Designing a minibinder against the YubB ferredoxin-like domain-containing protein

The target is the YubB ferredoxin-like domain-containing protein from Actinomycetes.

Target sequence: MGYTTEFTGAVTVEPPLNTHEISYLRRFVGTRRMDRELGPYYCGTGHMGQDEEPDIRDYDKAGFGQPGLWCKWEPTDDGSRIRWNQAEKFYNSEEWMAYLIRTFLMPGAALAAELASRVEGHYYAPEFAHFTFDHVVNGAIDADGEEVDDLWQLVVTDNEVTTRDMGPGPIYVDEP

Starting binder sequence: GPPIESLMTPWERRLAAEYRARAPNPAAAAVLLANLFKNVLQRAARGETGGESASPERERRQNRDATPADQDRDQDRRRQ

Computed backbone of the complex, before any changes:
């Protein structure tokens, strides 16, 4: 069954993502996140990373620190923005934006710290050598859920992710 | 003084708990927690409140049917 929310717009990334960051993040978004011995950055093999592999601990559990099985925020071709990849049923969208910023993009990101003291057995993509960890994300993405009055924004202000309800104001009711 | 957890969003608190419980080794846990807390403290120093999660109603809607099968549905479909 599930719940559909449609997203319109994008958040800006300054400075823009470089080609290595775009390449990895598109692969990350395009593959299923699973709890793996190789760690949270490995993107698997096969269709959308879903091939059975010996390192998978739990196919139905997200990877370490990850809010769900699918991230659906992707960079634009020029790296200047992040937007919904149009794949339906995007759960945990707020948490996923925060994860991307804090793990891959901002100064002091978790990946930057982990690269300084790598975990034995974890996979680290070749692209990570070119991640700059100097990005600031700003903007708002409009969200329109399938149920009545489920309108809101995902807002990013200098890398801080919040939400704002945009539905109708308080319903006026006549009191006796 | 106020505990660091009172300055964190609900997501940050869950992430810190996961780091403590499931990091691959104590050194990794320490680095990840230190970086998370540094970011929280920098935000607090700017006078910003922690980001808030989606409203309780939206969270209930989004999680009501979020099984693995629901999360996998329509991954090959993209709007044109």

Every structure and effect on binding described here is a computed estimate, plausible perhaps, but not measured.

1. The starting binder is the first reference. Gln75→Arg changes a loop residue that rests against the target's Met48 and Trp70. The replacement is predicted to impair binding. The mutant cannot be placed reliably on the target, so the cause is uncertain, though a longer, charged side chain may fit poorly against these nonpolar neighbours.

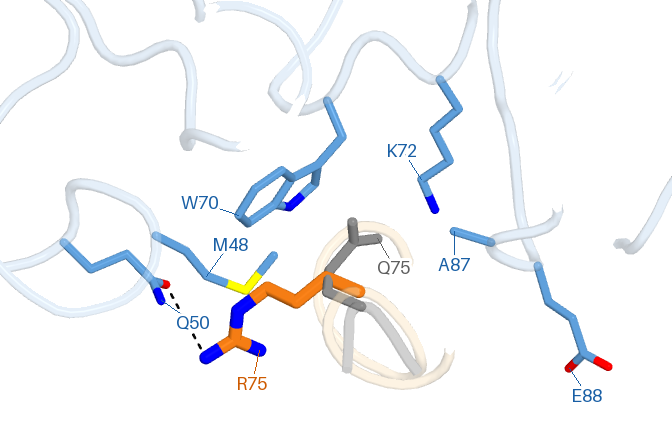
Gln75→Arg, with the old side chain in gray, the new one in orange, and target residues including Met48 and Trp70 in blue. Only one of the repeated predictions is pictured each time, with dashes for its possible hydrogen bonds; the discussion ignores those that don't recur across predictions.

2. Tyr19→Arg in helix 1 comes with Glu48→Met in helix 2. The tyrosine lies against the target's Phe64, while the glutamate only grazes its Glu160. The modelled interaction gets much weaker, and no trustworthy arrangement of the complex emerges. Trading an aromatic contact for a charge is a plausible cause, but either replacement could be responsible.

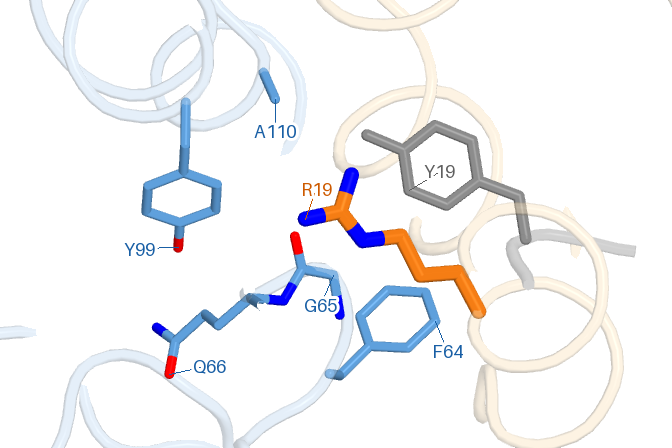
Tyr19→Arg, overlaid on the reference pose, with target Phe64, Gly65 and Tyr99.

3. Tyr19→Leu alters the same partner of target Phe64, and Asp76→Arg changes a loop residue hydrogen-bonded to target His47. This mutant underperforms in silico. Its position is too uncertain to assign contacts. Leucine may be an imperfect substitute for the ring, or the loop may tolerate the charge reversal poorly.

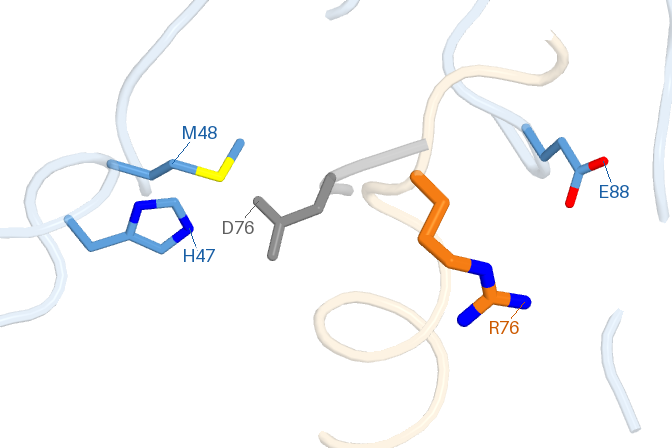
Asp76→Arg with target His47, Met48 and Glu88.

4. Asn63→Thr replaces a helix 3 residue that brushes target Asn92, and Asp70→Tyr a helix 4 residue lying against target Met1 and Tyr91. Predicted binding is essentially unchanged, so neither is kept. Thr63 finds no consistent partner, while Tyr70 retains both neighbours and adds target Gly2. There seems to be room for a ring here, with no evident reward.

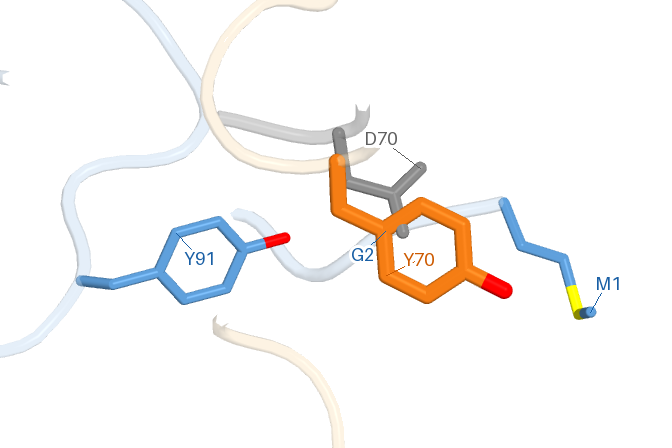
Asp70→Tyr with target Met1, Gly2 and Tyr91.

5. Asp76→Pro removes the loop side chain that hydrogen-bonds to target His47. The calculation is indifferent, and the reference stays. Pro76 settles against target Met48, which the binder's Gln75 stops touching, and binder Arg61 gains a salt bridge to target Asp149. The bond to His47 appears dispensable, or at least easily compensated.

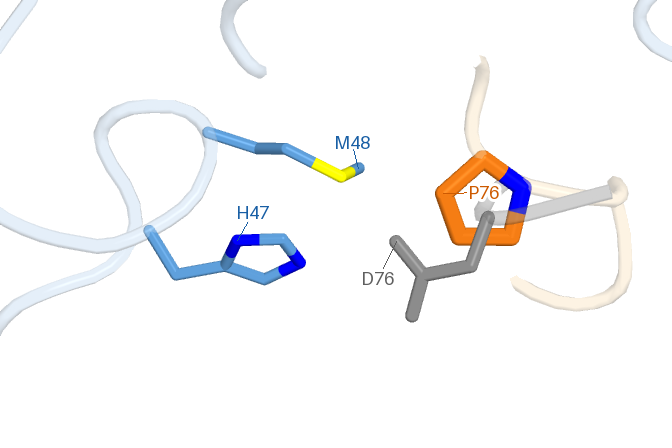
Asp76→Pro with target His47 and Met48.

6. Asn39→Ser shortens a helix 2 residue that makes only glancing contact with target Met106. The modelled interaction gets stronger, and this mutant becomes the reference. Ser39 hydrogen-bonds to the target's Arg102 and Glu160. A hydroxyl can both accept and donate hydrogen bonds, which probably suits a spot between a positive and a negative side chain.

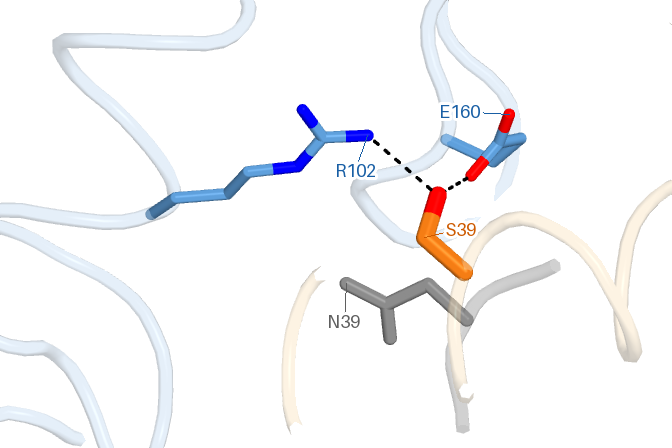
Asn39→Ser, with the earlier binder overlaid on the new pose, beside target Arg102 and Glu160.

7. Ser39→Lys exchanges that link to target Arg102 and Glu160 for a long, positive side chain. It is strongly disfavored by the calculation. Lys39 leans on target Met106 and makes neither hydrogen bond, while binder Asn35 loses its contacts with target Met106 and Gly108. Since serine also outperforms asparagine in silico, the site seems to prefer a compact polar group.

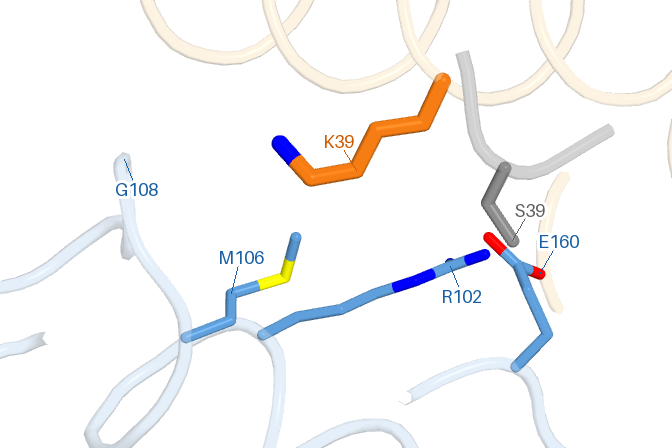
Ser39→Lys with target Arg102, Met106, Gly108 and Glu160.

8. Leu36→Asp in helix 2 is paired with Arg78→Asn in the binder's tail. The leucine just reaches target Arg102, and the arginine rests on target Ala87. The pair is expected to hurt binding badly. With no dependable model of the complex, contacts cannot explain why. Aspartate might destabilize the helix, or the tail might miss arginine's reach and charge.

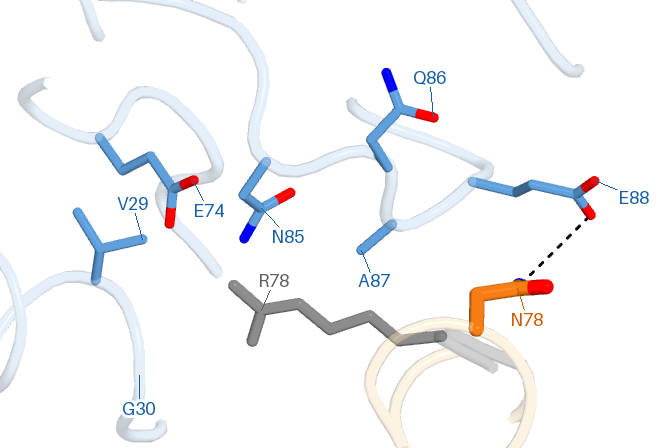
Arg78→Asn with target residues including Asn85, Gln86, Ala87 and Glu88.

9. Glu12→Trp and Arg22→Lys both fall in helix 1. Glu12 lightly contacts target Arg102. Arg22 forms a salt bridge with the target's Asp35 and lies against its Phe64, near its positive Arg57 and Lys61. The mutant underperforms by a wide margin in silico and has no reliable placement. Lysine keeps the charge but lacks arginine's flat guanidinium group, which may matter, although the bulky tryptophan could equally be at fault.

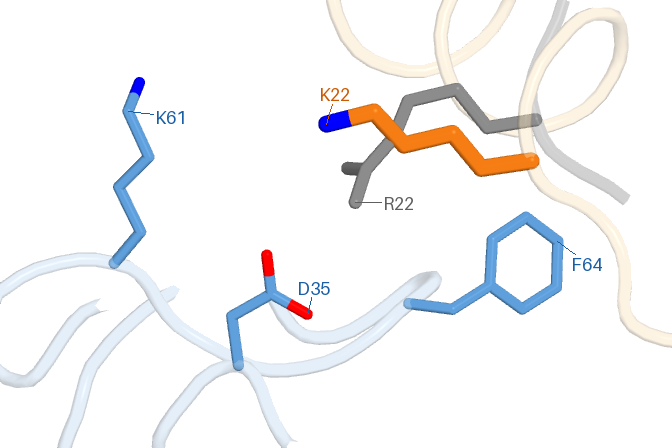
Arg22→Lys with target Asp35, Lys61 and Phe64.

10. Gln42→Arg and Arg46→Met sit one turn apart on helix 2. Gln42 has no regular partner, and Arg46 skims the target's Thr157 and Glu160. Together the replacements are predicted to improve binding, and both join Ser39 in the reference. Arg42 forms a salt bridge with target Glu160 and a hydrogen bond to the backbone of target Asp158, while Met46 nestles against Thr157 and Glu160. The positive charge looks better placed at 42, but the two contributions cannot be separated.

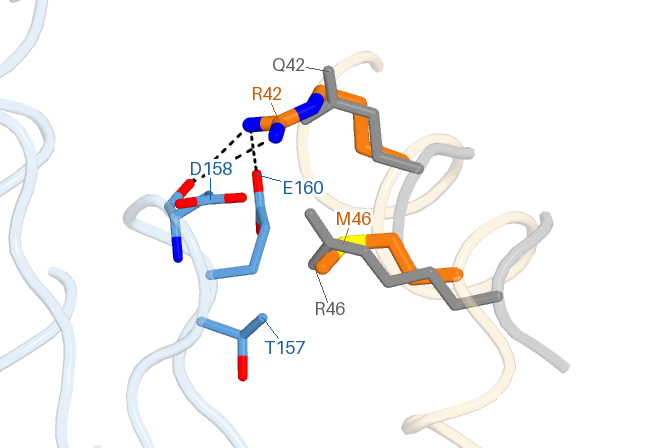
Gln42→Arg and Arg46→Met with target Thr157, Asp158 and Glu160.

11. Glu18→Trp and Arg22→Ala change two helix 1 residues that touch target Phe64. Glu18 also hydrogen-bonds to the backbone of target Gly65, and Arg22 pairs with target Asp35. The modelled interaction becomes far weaker, leaving the binder's position unresolved. Neither new side chain can reproduce the old polar contact, which may undo the grip around Phe64.

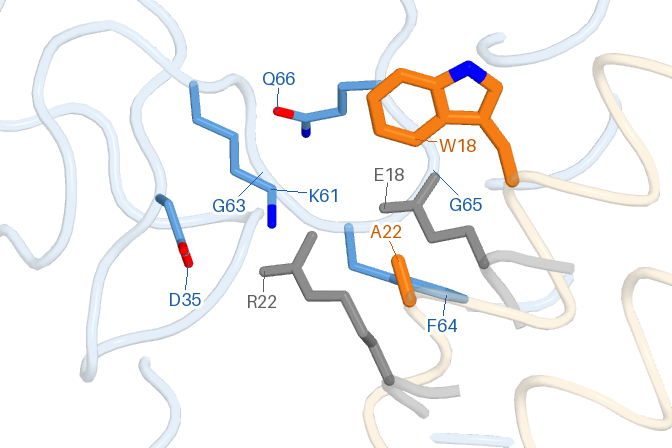
Glu18→Trp and Arg22→Ala with target residues including Asp35, Phe64 and Gly65.

12. Asp72→Glu lengthens a helix 4 residue that makes a salt bridge with target Arg32 and a hydrogen bond to target Trp70. Asp76→Ser changes a loop residue now only loosely near target His47 and Met48. The mutant is level with the reference in silico and is not adopted. Glu72 bonds to Arg32 and Trp70 through its own backbone and pairs with target Lys89, while Ser76 grazes target Ala87 and Glu88. Binder Arg77 loses its salt bridge to that glutamate, so gains and losses may cancel.

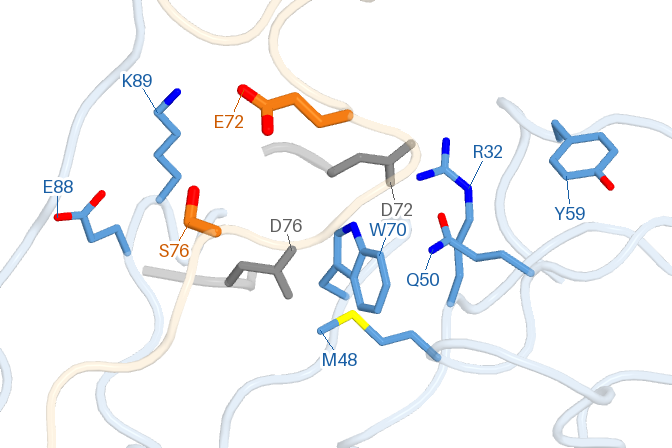
Asp72→Glu and Asp76→Ser with target residues including Arg32, Trp70, Glu88 and Lys89.

13. Trp11→Asp replaces a helix 1 ring that lies against the target's Glu95 and Ala98. It is predicted to impair binding severely. Asp11 still touches Glu95, bringing two negative charges together, and several contacts elsewhere rearrange. Repulsion and the loss of a broad aromatic surface are the likely causes.

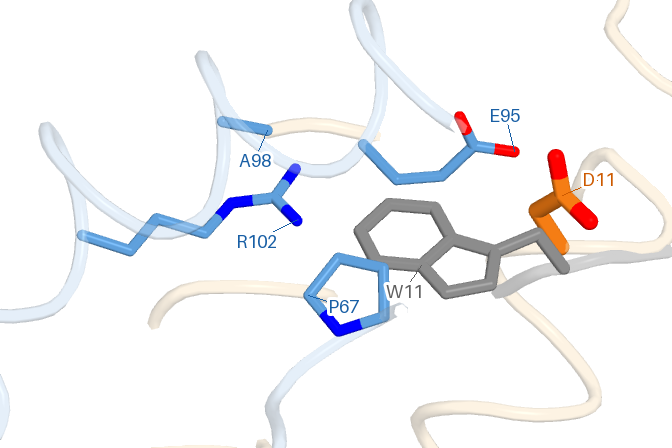
Trp11→Asp with target Pro67, Glu95, Ala98 and Arg102.

14. Glu18→Ala trims the helix 1 side chain that engages target Phe64 and Gly65, and Asp72→Lys reverses the helix 4 charge facing target Arg32 and Trp70. The calculation heavily disfavors this mutant and gives no credible complex. Lysine could be repelled by Arg32, and alanine cannot keep the hydrogen bond to Gly65. Either might account for the result.

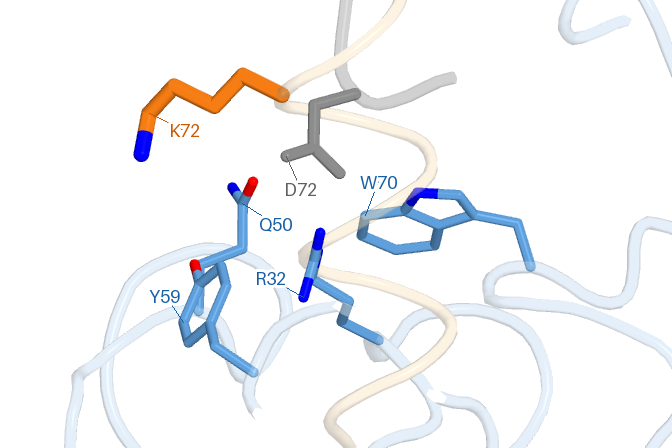
Asp72→Lys, overlaid on the reference pose, with target Arg32, Gln50, Tyr59 and Trp70.

15. Trp11→Tyr changes the ring beside target Glu95 and Ala98, while Asn63→Glu alters a helix 3 residue with no lasting contact. The pair is expected neither to help nor to hurt, and the reference stands. Tyr11 rests on target Pro67 and Glu95, and Glu63 remains unengaged. In contrast to aspartate, a smaller aromatic residue seems adequate at position 11.

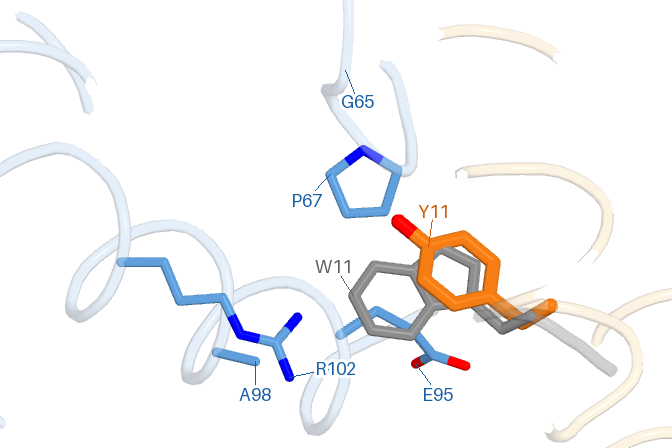
Trp11→Tyr with target residues including Pro67, Glu95 and Ala98.

16. Trp11→Tyr, again replacing the ring against target Glu95 and Ala98, now accompanies Asp74→Phe, at a loop position salt-bridged to target Lys89. This mutant outperforms the reference in silico, and both replacements are carried forward. Tyr11 again meets target Pro67 and Glu95. Phe74 lies along the target's Glu88 and Lys89, and its backbone hydrogen-bonds to target Lys72. Nearby, binder Arg77 gains bonds to target Glu74 and Asn85. The preceding mutant hints that Phe74 drives the gain, perhaps by covering the hydrocarbon stems of two charged side chains, but it is not tested alone.

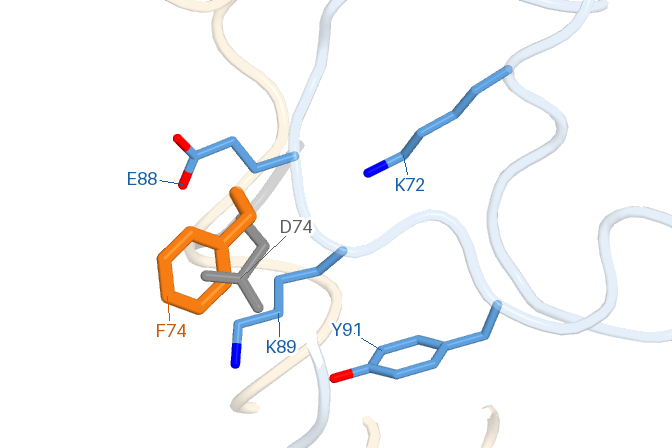
Asp74→Phe with target Lys72, Glu88, Lys89 and Tyr91.

17. Ala23→Phe enlarges a loop residue at the edge of target Phe64, and Pro68→His replaces a helix 4 residue seated on target Asp60 and Leu69. The modelled interaction weakens sharply. The binder shifts: Phe23 reaches target Phe64 and Glu114, but His68 has no stable partner, and binder Leu32, Asn35 and Asp70 each lose a contact. Added bulk, loss of the rigid proline, or both may disturb the wider fit.

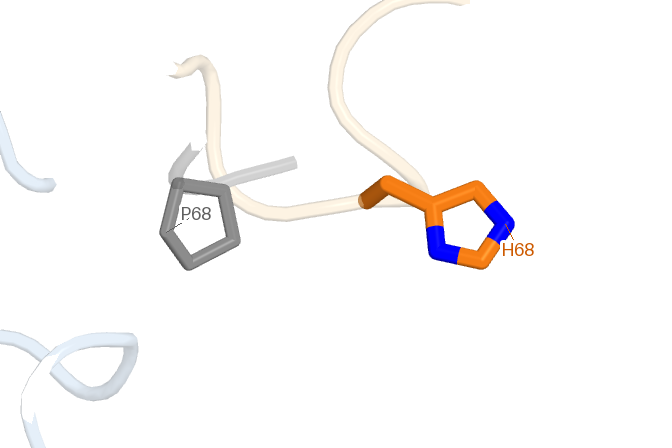
Pro68→His, with the earlier binder overlaid on the new pose and no target residue close enough to draw.

The best design overall is mutant 16, which carries Trp11→Tyr, Asn39→Ser, Gln42→Arg, Arg46→Met and Asp74→Phe. It far outperforms the starting binder in silico, and its interface is predicted with confidence.

Final binder sequence: GPPIESLMTPYERRLAAEYRARAPNPAAAAVLLANLFKSVLRRAAMGETGGESASPERERRQNRDATPADQDRFQDRRRQ

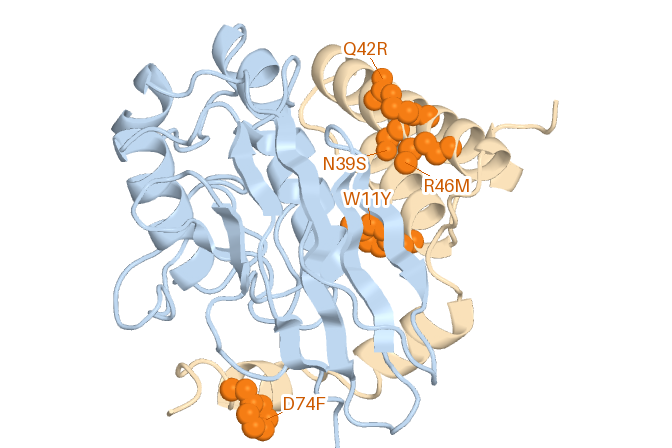
The whole final complex, with the target in pale blue, the binder in pale orange, and side chains that differ from the start as orange spheres.

The predictions favor a binder that engages several target patches at once. On helix 1, they favor an aromatic residue at 11 against target Glu95, and retaining Glu18, Tyr19 and Arg22 around target Phe64, although these three are changed only in double mutants. On helix 2, they favor a small hydroxyl at 39 between target Arg102 and Glu160, along with the combination of arginine at 42, facing Glu160, and methionine at 46, on target Thr157.

Further along, the binder's Arg58, Arg61 and Arg64 meet the target's acidic Glu147, Asp149, Asp150 and Asp165 in the model, though no mutant tests them. The favored design also has proline at 68, an acid at 72 near target Arg32, phenylalanine at 74 against target Glu88 and Lys89, glutamine at 75 on target Met48 and Trp70, and arginines at 77 and 78 paired with target Glu74 and Glu6. Binder positions 63, 70 and 76 appear more tolerant.

The clearest things to avoid, each disfavored by the calculation on its own, are aspartate at 11, lysine at 39 and, less severely, arginine at 75. Paired replacements also counsel caution with an acid at 36, a positive charge at 72, and bulky rings at 12, 18 or 23.